User: The target is a bacterial arsenate reductase, an enzyme that reduces arsenate to arsenite.

Target sequence: MRKSVLFVCYGNACRSIMAEALDRHHWGEKLEAASAGVSALGYIPEETIKVLDEVGVSTDGLYSKGLSELDIDGFHLILDLVLYPLEGMISPSFEGKVIPWHVRDPYMEGLDSFRQTRNDIEWLVTEKLSEWLDGE

Starting minibinder: SEALRQYLAPPKEHVLAAFKNYDPEIYQQIKDKFDQAVQEGVPFEEARKLKSEIQDLQEELLAQ

Here is the predicted structure of the unmutated complex.
């Protein structure tokens, strides 16, 4: 069975969109990825798209959405990308792992902040994520 | 813009759980800075600085 990860940030516009896009790009069919926000922004900022385009990563088909729009129980792993614990915001029926990977919000901080966020998340997705999927 | 105000306004339930339970005084500092940042007429650069300061305080709470 293919493993699945849900990336959660505040607005589902910057950090978690980057994570879903980068996961899809690097893992494809090997790992199912989705993203959601605690309070959806409602659109993807141009900076998010631009910094992903710089590394050849598409956001086609992705959109800003809230946690309530997803069936959380189906995921193996939830990555908490916000600067606070998600306890109480995740369905009590969720039996998977919630892993904190707190990342500063680059929104309105300038393009270099978006690039740094992209780089940090790409490292997470390509170099670290598999450790939690295998139970390591 | 109005999108900025909404983006800076953390939902009370999860922010309260993260900040109030850890340190009510730091929570109050975060709230005060947020209230300043969303006031009418606040320059963009001031609002951005306040947002960065809020994130510093959030990181301080998480390090406890």
């Amino acid at each position: 069975m293919r493993k699945s990860v849900l990336f959660v940030c505040y607005g589902n516009a910057c950090r978690s969109i980057m994570a879903e896009a980068l996961d899809r790009h690097h893992w494809g069919e090997k790992l199912e990825a989705a993203s959601a926000g605690v309070s959806a922004l409602g659109y993807i900022p141009e900076e998010t798209i631009k910094v992903l385009d710089e590394v050849g990563v598409s956001t086609d088909g992705l959109y800003s959405k809230g946690l309530s729009e997803l069936d959380i129980d189906g995921f193996h792993l939830i990555l908490d990308l916000v600067l606070y614990p998600l306890e109480g915001m995740i369905s009590p029926s969720f039996e998977g792992k919630v892993i904190p990977w707190h990342v500063r919000d680059p929104y309105m901080e300038g393009l270099d902040s978006f690039r740094q966020t992209r780089n940090d998340i790409e490292w997470l997705v390509t170099e670290k994520l598999s450790e939690w999927l295998d139970g390591e | 813009s109005e999108a900025l105000r909404q983006y800076l306004a953390p939902p009370k339930e999860h922010v309260l759980a993260a900040f109030k339970n850890y340190d009510p005084e730091i929570y109050q500092q975060i709230k005060d800075k947020f209230d300043q940042a969303v006031q009418e007429g606040v320059p963009f650069e001031e609002a951005r600085k306040l947002k960065s300061e809020i994130q510093d305080l959030q990181e301080e709470l998480l390090a406890q």

Where is the site?

Model: It spans target loops bearing Tyr10, Leu83 to Pro85, and His102 to Glu109. The binder rests on them mainly through helix 3, with help from Tyr7 in helix 1. All structures and outcomes here are computed, not measured.

User: What happens when the binder carries arginine in place of Gln58 and lysine in place of Glu59?

Model: Predicted binding deteriorates sharply. In helix 3, Gln58 lies against target Leu83 and Glu59 forms a salt bridge with target Arg104. No reliable pose emerges, but the added positive charges may repel that arginine.

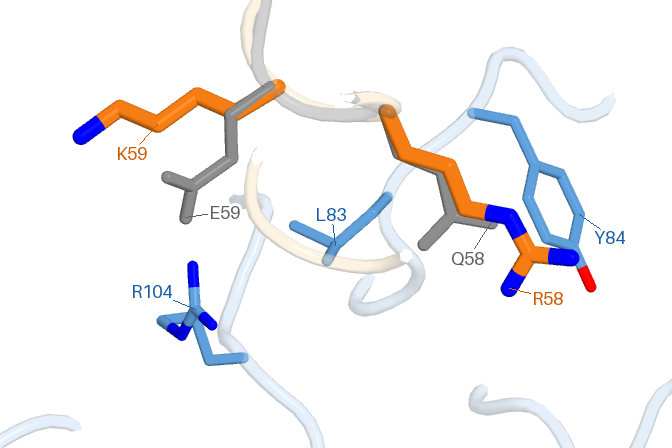
Arginine and lysine (orange) in place of Gln58 and Glu59 (gray), overlaid on the earlier pose, with target Leu83, Tyr84 and Arg104 (blue). Only one of the repeated predictions is pictured each time, with dashes for its possible hydrogen bonds; only those that persist from model to model count as bonds in the text.

User: Is binding lost with valine in place of both Gln55 and Gln58?

Model: Yes, it is predicted to decline steeply, leaving the pose uncertain. Valine cannot reproduce Gln55's hydrogen bond to the backbone of target Asp105, and it suits helices poorly. Either could matter.

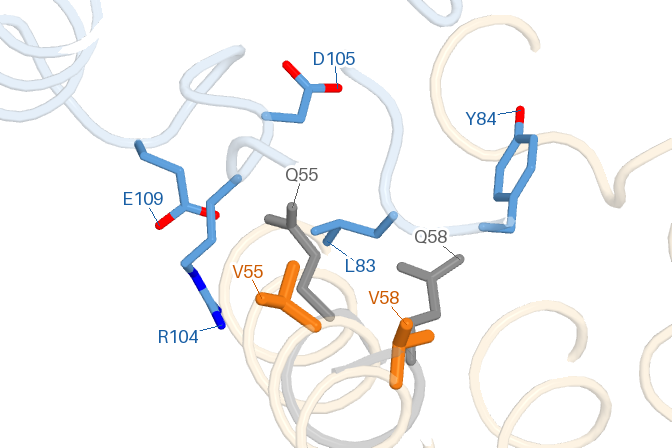
Valines in place of Gln55 and Gln58, overlaid on the earlier pose, with target Leu83 and Asp105.

User: Is valine in place of Ser52, with aspartate in place of Gln58, likely to be harmful?

Model: Yes, the predicted harm is large, with no dependable pose. Possible causes are the loss of Ser52's side-chain hydrogen bond to target Arg104 and a new charge beside the target's nonpolar Leu83.

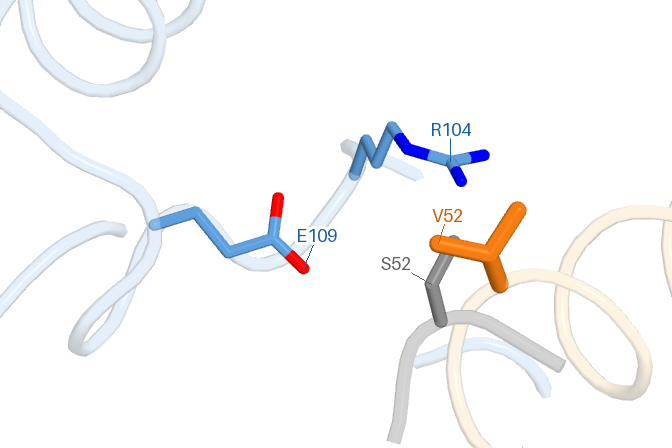
Valine in place of Ser52, with target Arg104 and Glu109.

User: What happens with glutamate in place of Leu4 and arginine in place of Gln55?

Model: Binding is expected to weaken. Leu4, in helix 1, has no stable contact, whereas Gln55 nestles among target Leu83, Arg104 and Asp105. Arginine may crowd that spot, though its placement is unresolved.

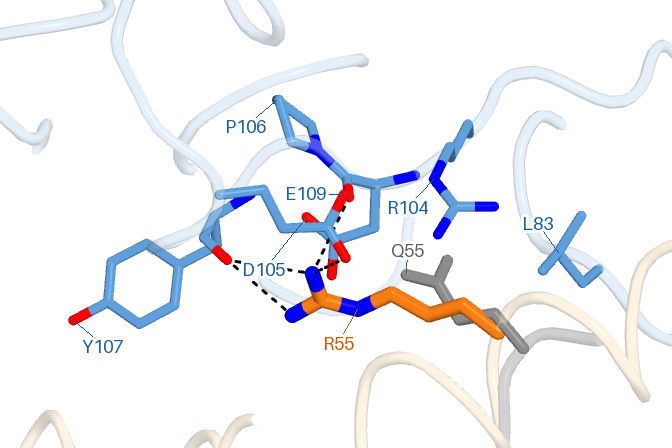
Arginine in place of Gln55, with target Leu83, Arg104 and Asp105.

User: Is binding lost with phenylalanine in place of Pro10 and aspartate in place of Glu59?

Model: Yes, predicted binding declines, and the pose is unclear. Pro10 only grazes target Tyr10. Aspartate keeps Glu59's charge but may be too short to reach target Arg104.

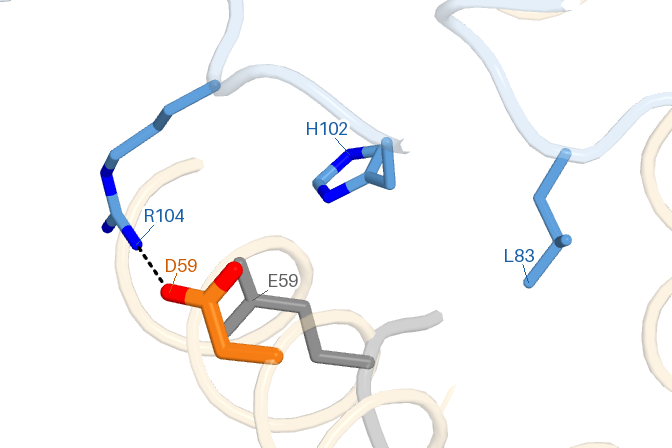
Aspartate in place of Glu59, with target Leu83, His102 and Arg104.

User: Is tyrosine in place of both Ala3 and Arg48 likely to hurt?

Model: Yes, it is predicted to be harmful. Ala3 makes no lasting contact, while Arg48, in helix 3, leans on target Met108. Without a trustworthy new pose, the contacts cannot explain the loss.

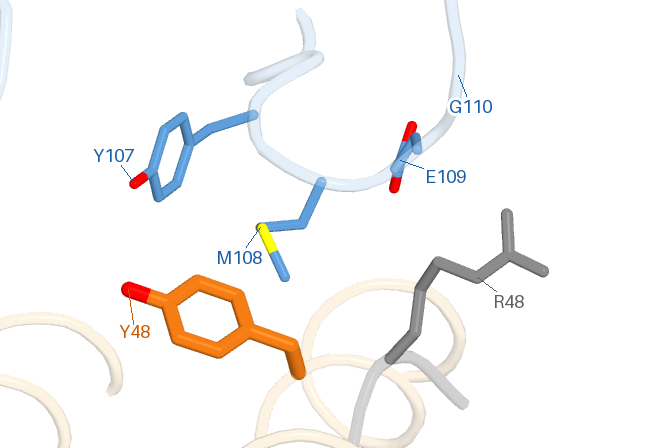
Tyrosine in place of Arg48, with target Met108 and Glu109.

User: What happens with tyrosine in place of Ala9 and leucine in place of Ala18?

Model: Modelled binding stays about level, so the starting design stands. In helix 1, Tyr9 rests on target Tyr10, which alanine only skims, and Leu18 brushes target Pro85 and Glu87. Extra contact need not bring a gain.

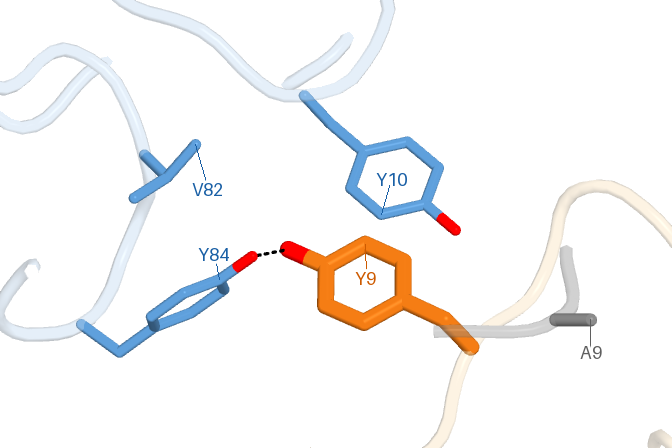
Tyrosine in place of Ala9, with target Tyr10 and Tyr84.

User: Is binding lost with glutamate in place of Ala3 and asparagine in place of Ser52?

Model: No, a large gain is predicted, making this the best design so far, and both substitutions carry forward. Glu3 lightly touches target Met108, and Asn52 lies against target Arg104 without serine's hydrogen bonds. The binder shifts, bringing its Tyr7 onto target Glu109 and its Val15 and Ala18 onto target Met89, while its Phe44 and Gln55 lose contacts. Broader packing by helix 1 may help, but neither substitution can be credited alone.

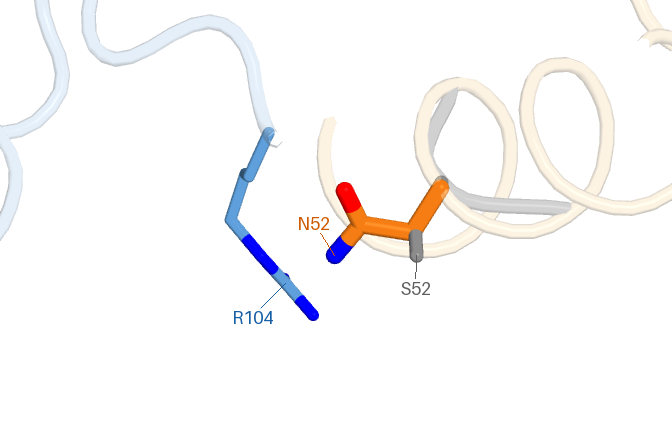
Asparagine in place of Ser52, with target Arg104 and the old binder overlaid on the new pose.

User: Is serine in place of Glu13, with proline in place of His14, likely to be harmful?

Model: Yes, predicted binding is far weaker. Glu13 has no regular partner and His14 grazes target Met89, while Ser13 and Pro14 only skim target Met89 and Glu87, respectively. Binder Tyr7 slides from target Met108 and Glu109 to Asp105 and Tyr107. These contacts offer no clear cause.

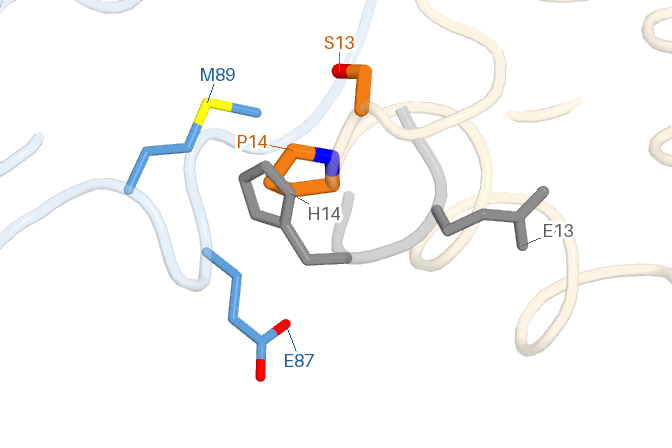
Serine and proline in place of Glu13 and His14, with target Glu87 and Met89.

User: What happens with serine in place of Asn52 and asparagine in place of Gln55?

Model: Computed binding deteriorates greatly, with no settled pose. The starting design accommodates serine beside target Arg104, so shortening Gln55 may contribute, although it now only brushes that loop. Reverting Asn52 may also undo some of the earlier gain.

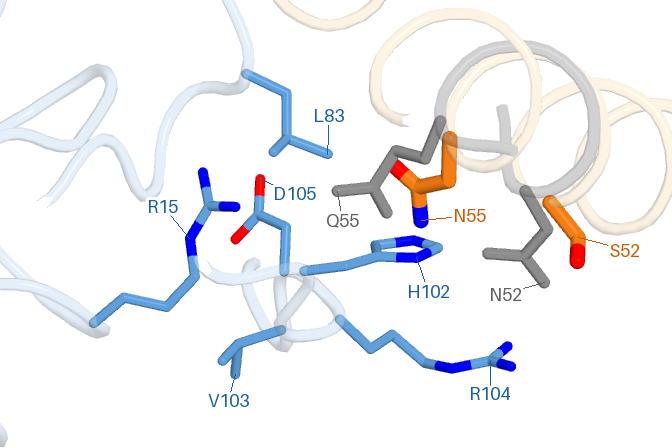
Serine and asparagine in place of Asn52 and Gln55, overlaid on the earlier pose, with target Arg104 and Asp105.

User: Is binding lost with alanine in place of Pro10 and proline in place of His14?

Model: No, it is predicted to be roughly preserved, and neither substitution is kept. In a shifted pose, Ala10 meets target Tyr10 through packing and a backbone hydrogen bond, and Pro14 sits on target Tyr84. Proline at 14 is therefore not always damaging.

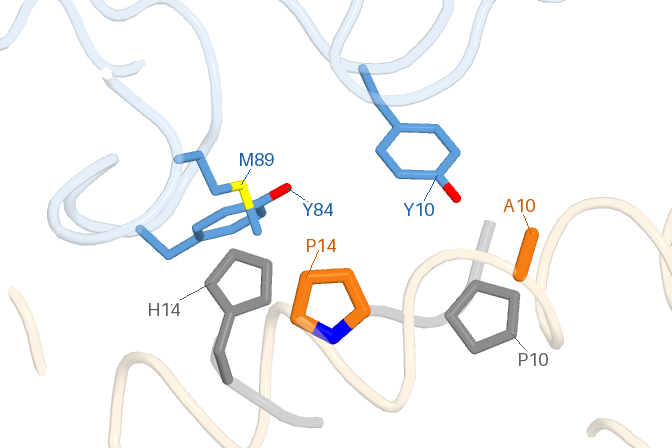
Alanine and proline in place of Pro10 and His14, with target Tyr10 and Tyr84 and the old binder overlaid on the new pose.

User: Is isoleucine in place of Tyr22, with tyrosine in place of Leu62, likely to hurt?

Model: Yes, a large loss is expected. Tyr22, in a binder loop, rests on target Pro85, a contact isoleucine gives up. Leu62, in helix 3, fits against target Leu83, Tyr84, Pro85 and Pro100, but tyrosine retains only Leu83. Reduced nonpolar packing is a plausible reason.

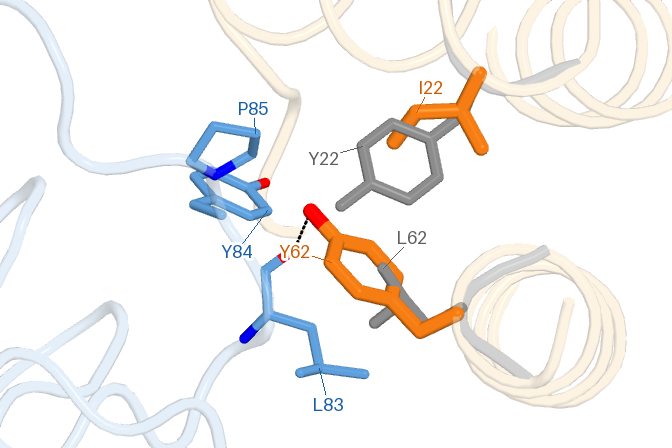
Isoleucine and tyrosine in place of Tyr22 and Leu62, with target Leu83 and Pro85 and the old binder overlaid on the new pose.

User: What happens with leucine in place of Ala18 and aspartate in place of Glu59?

Model: Predicted binding falls sharply, and no credible pose remains. Ala18 sits against target Met89, and Glu59 hydrogen-bonds to target His102. Leucine is tolerated in an earlier design, whereas both designs with aspartate at 59 suffer, which casts suspicion on its shorter reach.

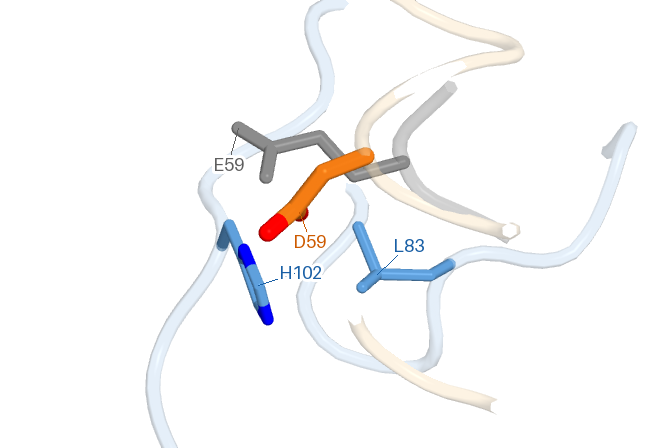
Aspartate in place of Glu59, overlaid on the earlier pose, with target Leu83 and His102.

User: Is binding lost with phenylalanine in place of Glu3 and tyrosine in place of Arg48?

Model: Yes, modelled binding declines heavily. Glu3 grazes target Met108, and Arg48 lies along target Glu109. The new pose is uncertain, but rings may suit this partly charged edge less than flexible, charged side chains do.

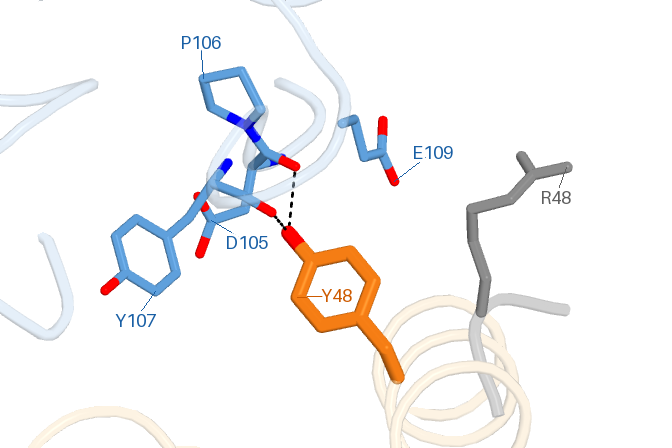
Tyrosine in place of Arg48, with target Tyr107 and Glu109.

User: Is alanine in place of Pro10, with glutamate in place of Pro11, likely to be harmful?

Model: No, it is predicted to be beneficial, and this becomes the best design so far. Ala10, like proline, just skims target Tyr10. Where Pro11 rests on target Tyr84, Glu11 lies against target Tyr10 and makes a backbone hydrogen bond to it, despite nearing the target's negative Asp105. The pose shifts, and binder Glu3 gains hydrogen bonds to target Tyr43 and Tyr107. Removing both prolines may let helix 1 settle better.

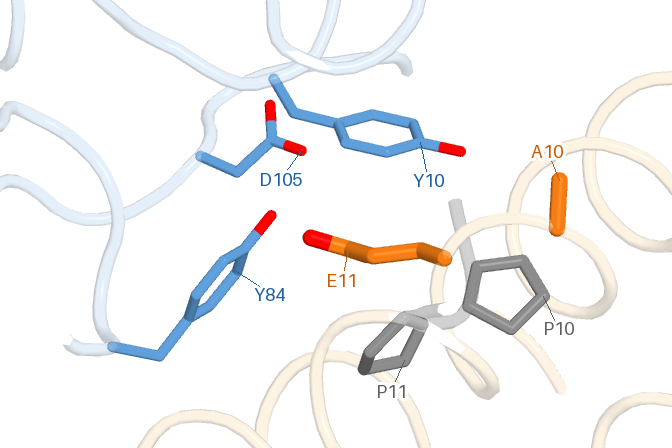
Alanine and glutamate in place of Pro10 and Pro11, with target Tyr10, Tyr84 and Asp105 and the old binder overlaid on the new pose.

User: What happens with proline in place of His14 and glutamate in place of Lys31?

Model: Binding is expected to stay about level, so neither is kept. Pro14 retains histidine's contacts with target Val38 and Tyr84 but loses target Tyr10, which gains a hydrogen bond to binder Ala10's backbone, perhaps compensating. Position 31, in helix 2, has no consistent contact either way.

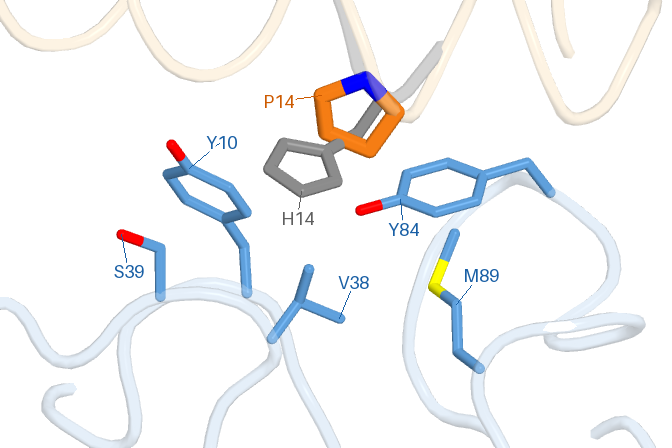
Proline in place of His14, with target Tyr10, Val38 and Tyr84.

User: Which design is best overall, and what does this target want?

Model: The best has glutamate in place of Ala3, alanine in place of Pro10, glutamate in place of Pro11 and asparagine in place of Ser52. Its interface is confidently modelled, and its predicted binding is far better than at the start.

Final sequence: SEELRQYLAAEKEHVLAAFKNYDPEIYQQIKDKFDQAVQEGVPFEEARKLKNEIQDLQEELLAQ

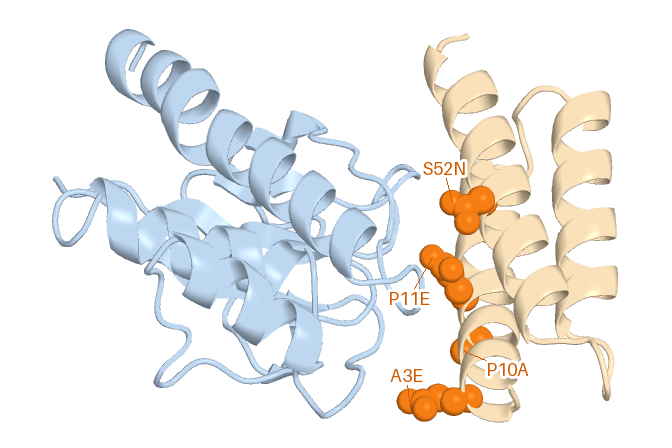
The final complex, with the target pale blue, the binder pale orange and the substituted side chains as orange spheres.

On helix 3, the predictions favor polar side chains that match the target's charges. Binder Asn52, Asp56 and Glu59 engage target Arg104, binder Arg48 and Lys51 pair with target Glu109, and binder Gln55 and Gln58 hydrogen-bond to the target backbone at Asp105 and Leu83.

They also favor packing around this polar center, with binder Leu4 and Phe44 on target Met108, and binder Val15, Ala18, Phe19, Tyr22 and Leu62 along target Leu83 to Pro85. On helix 1, Glu3, Tyr7 and Glu11 meet the target's tyrosines.

The predictions disfavor lysine or aspartate at binder position 59, tyrosine at 48, and replacing Gln55, Gln58, or Tyr22 together with Leu62. Because every substitution comes paired with another, each single-position lesson remains an inference.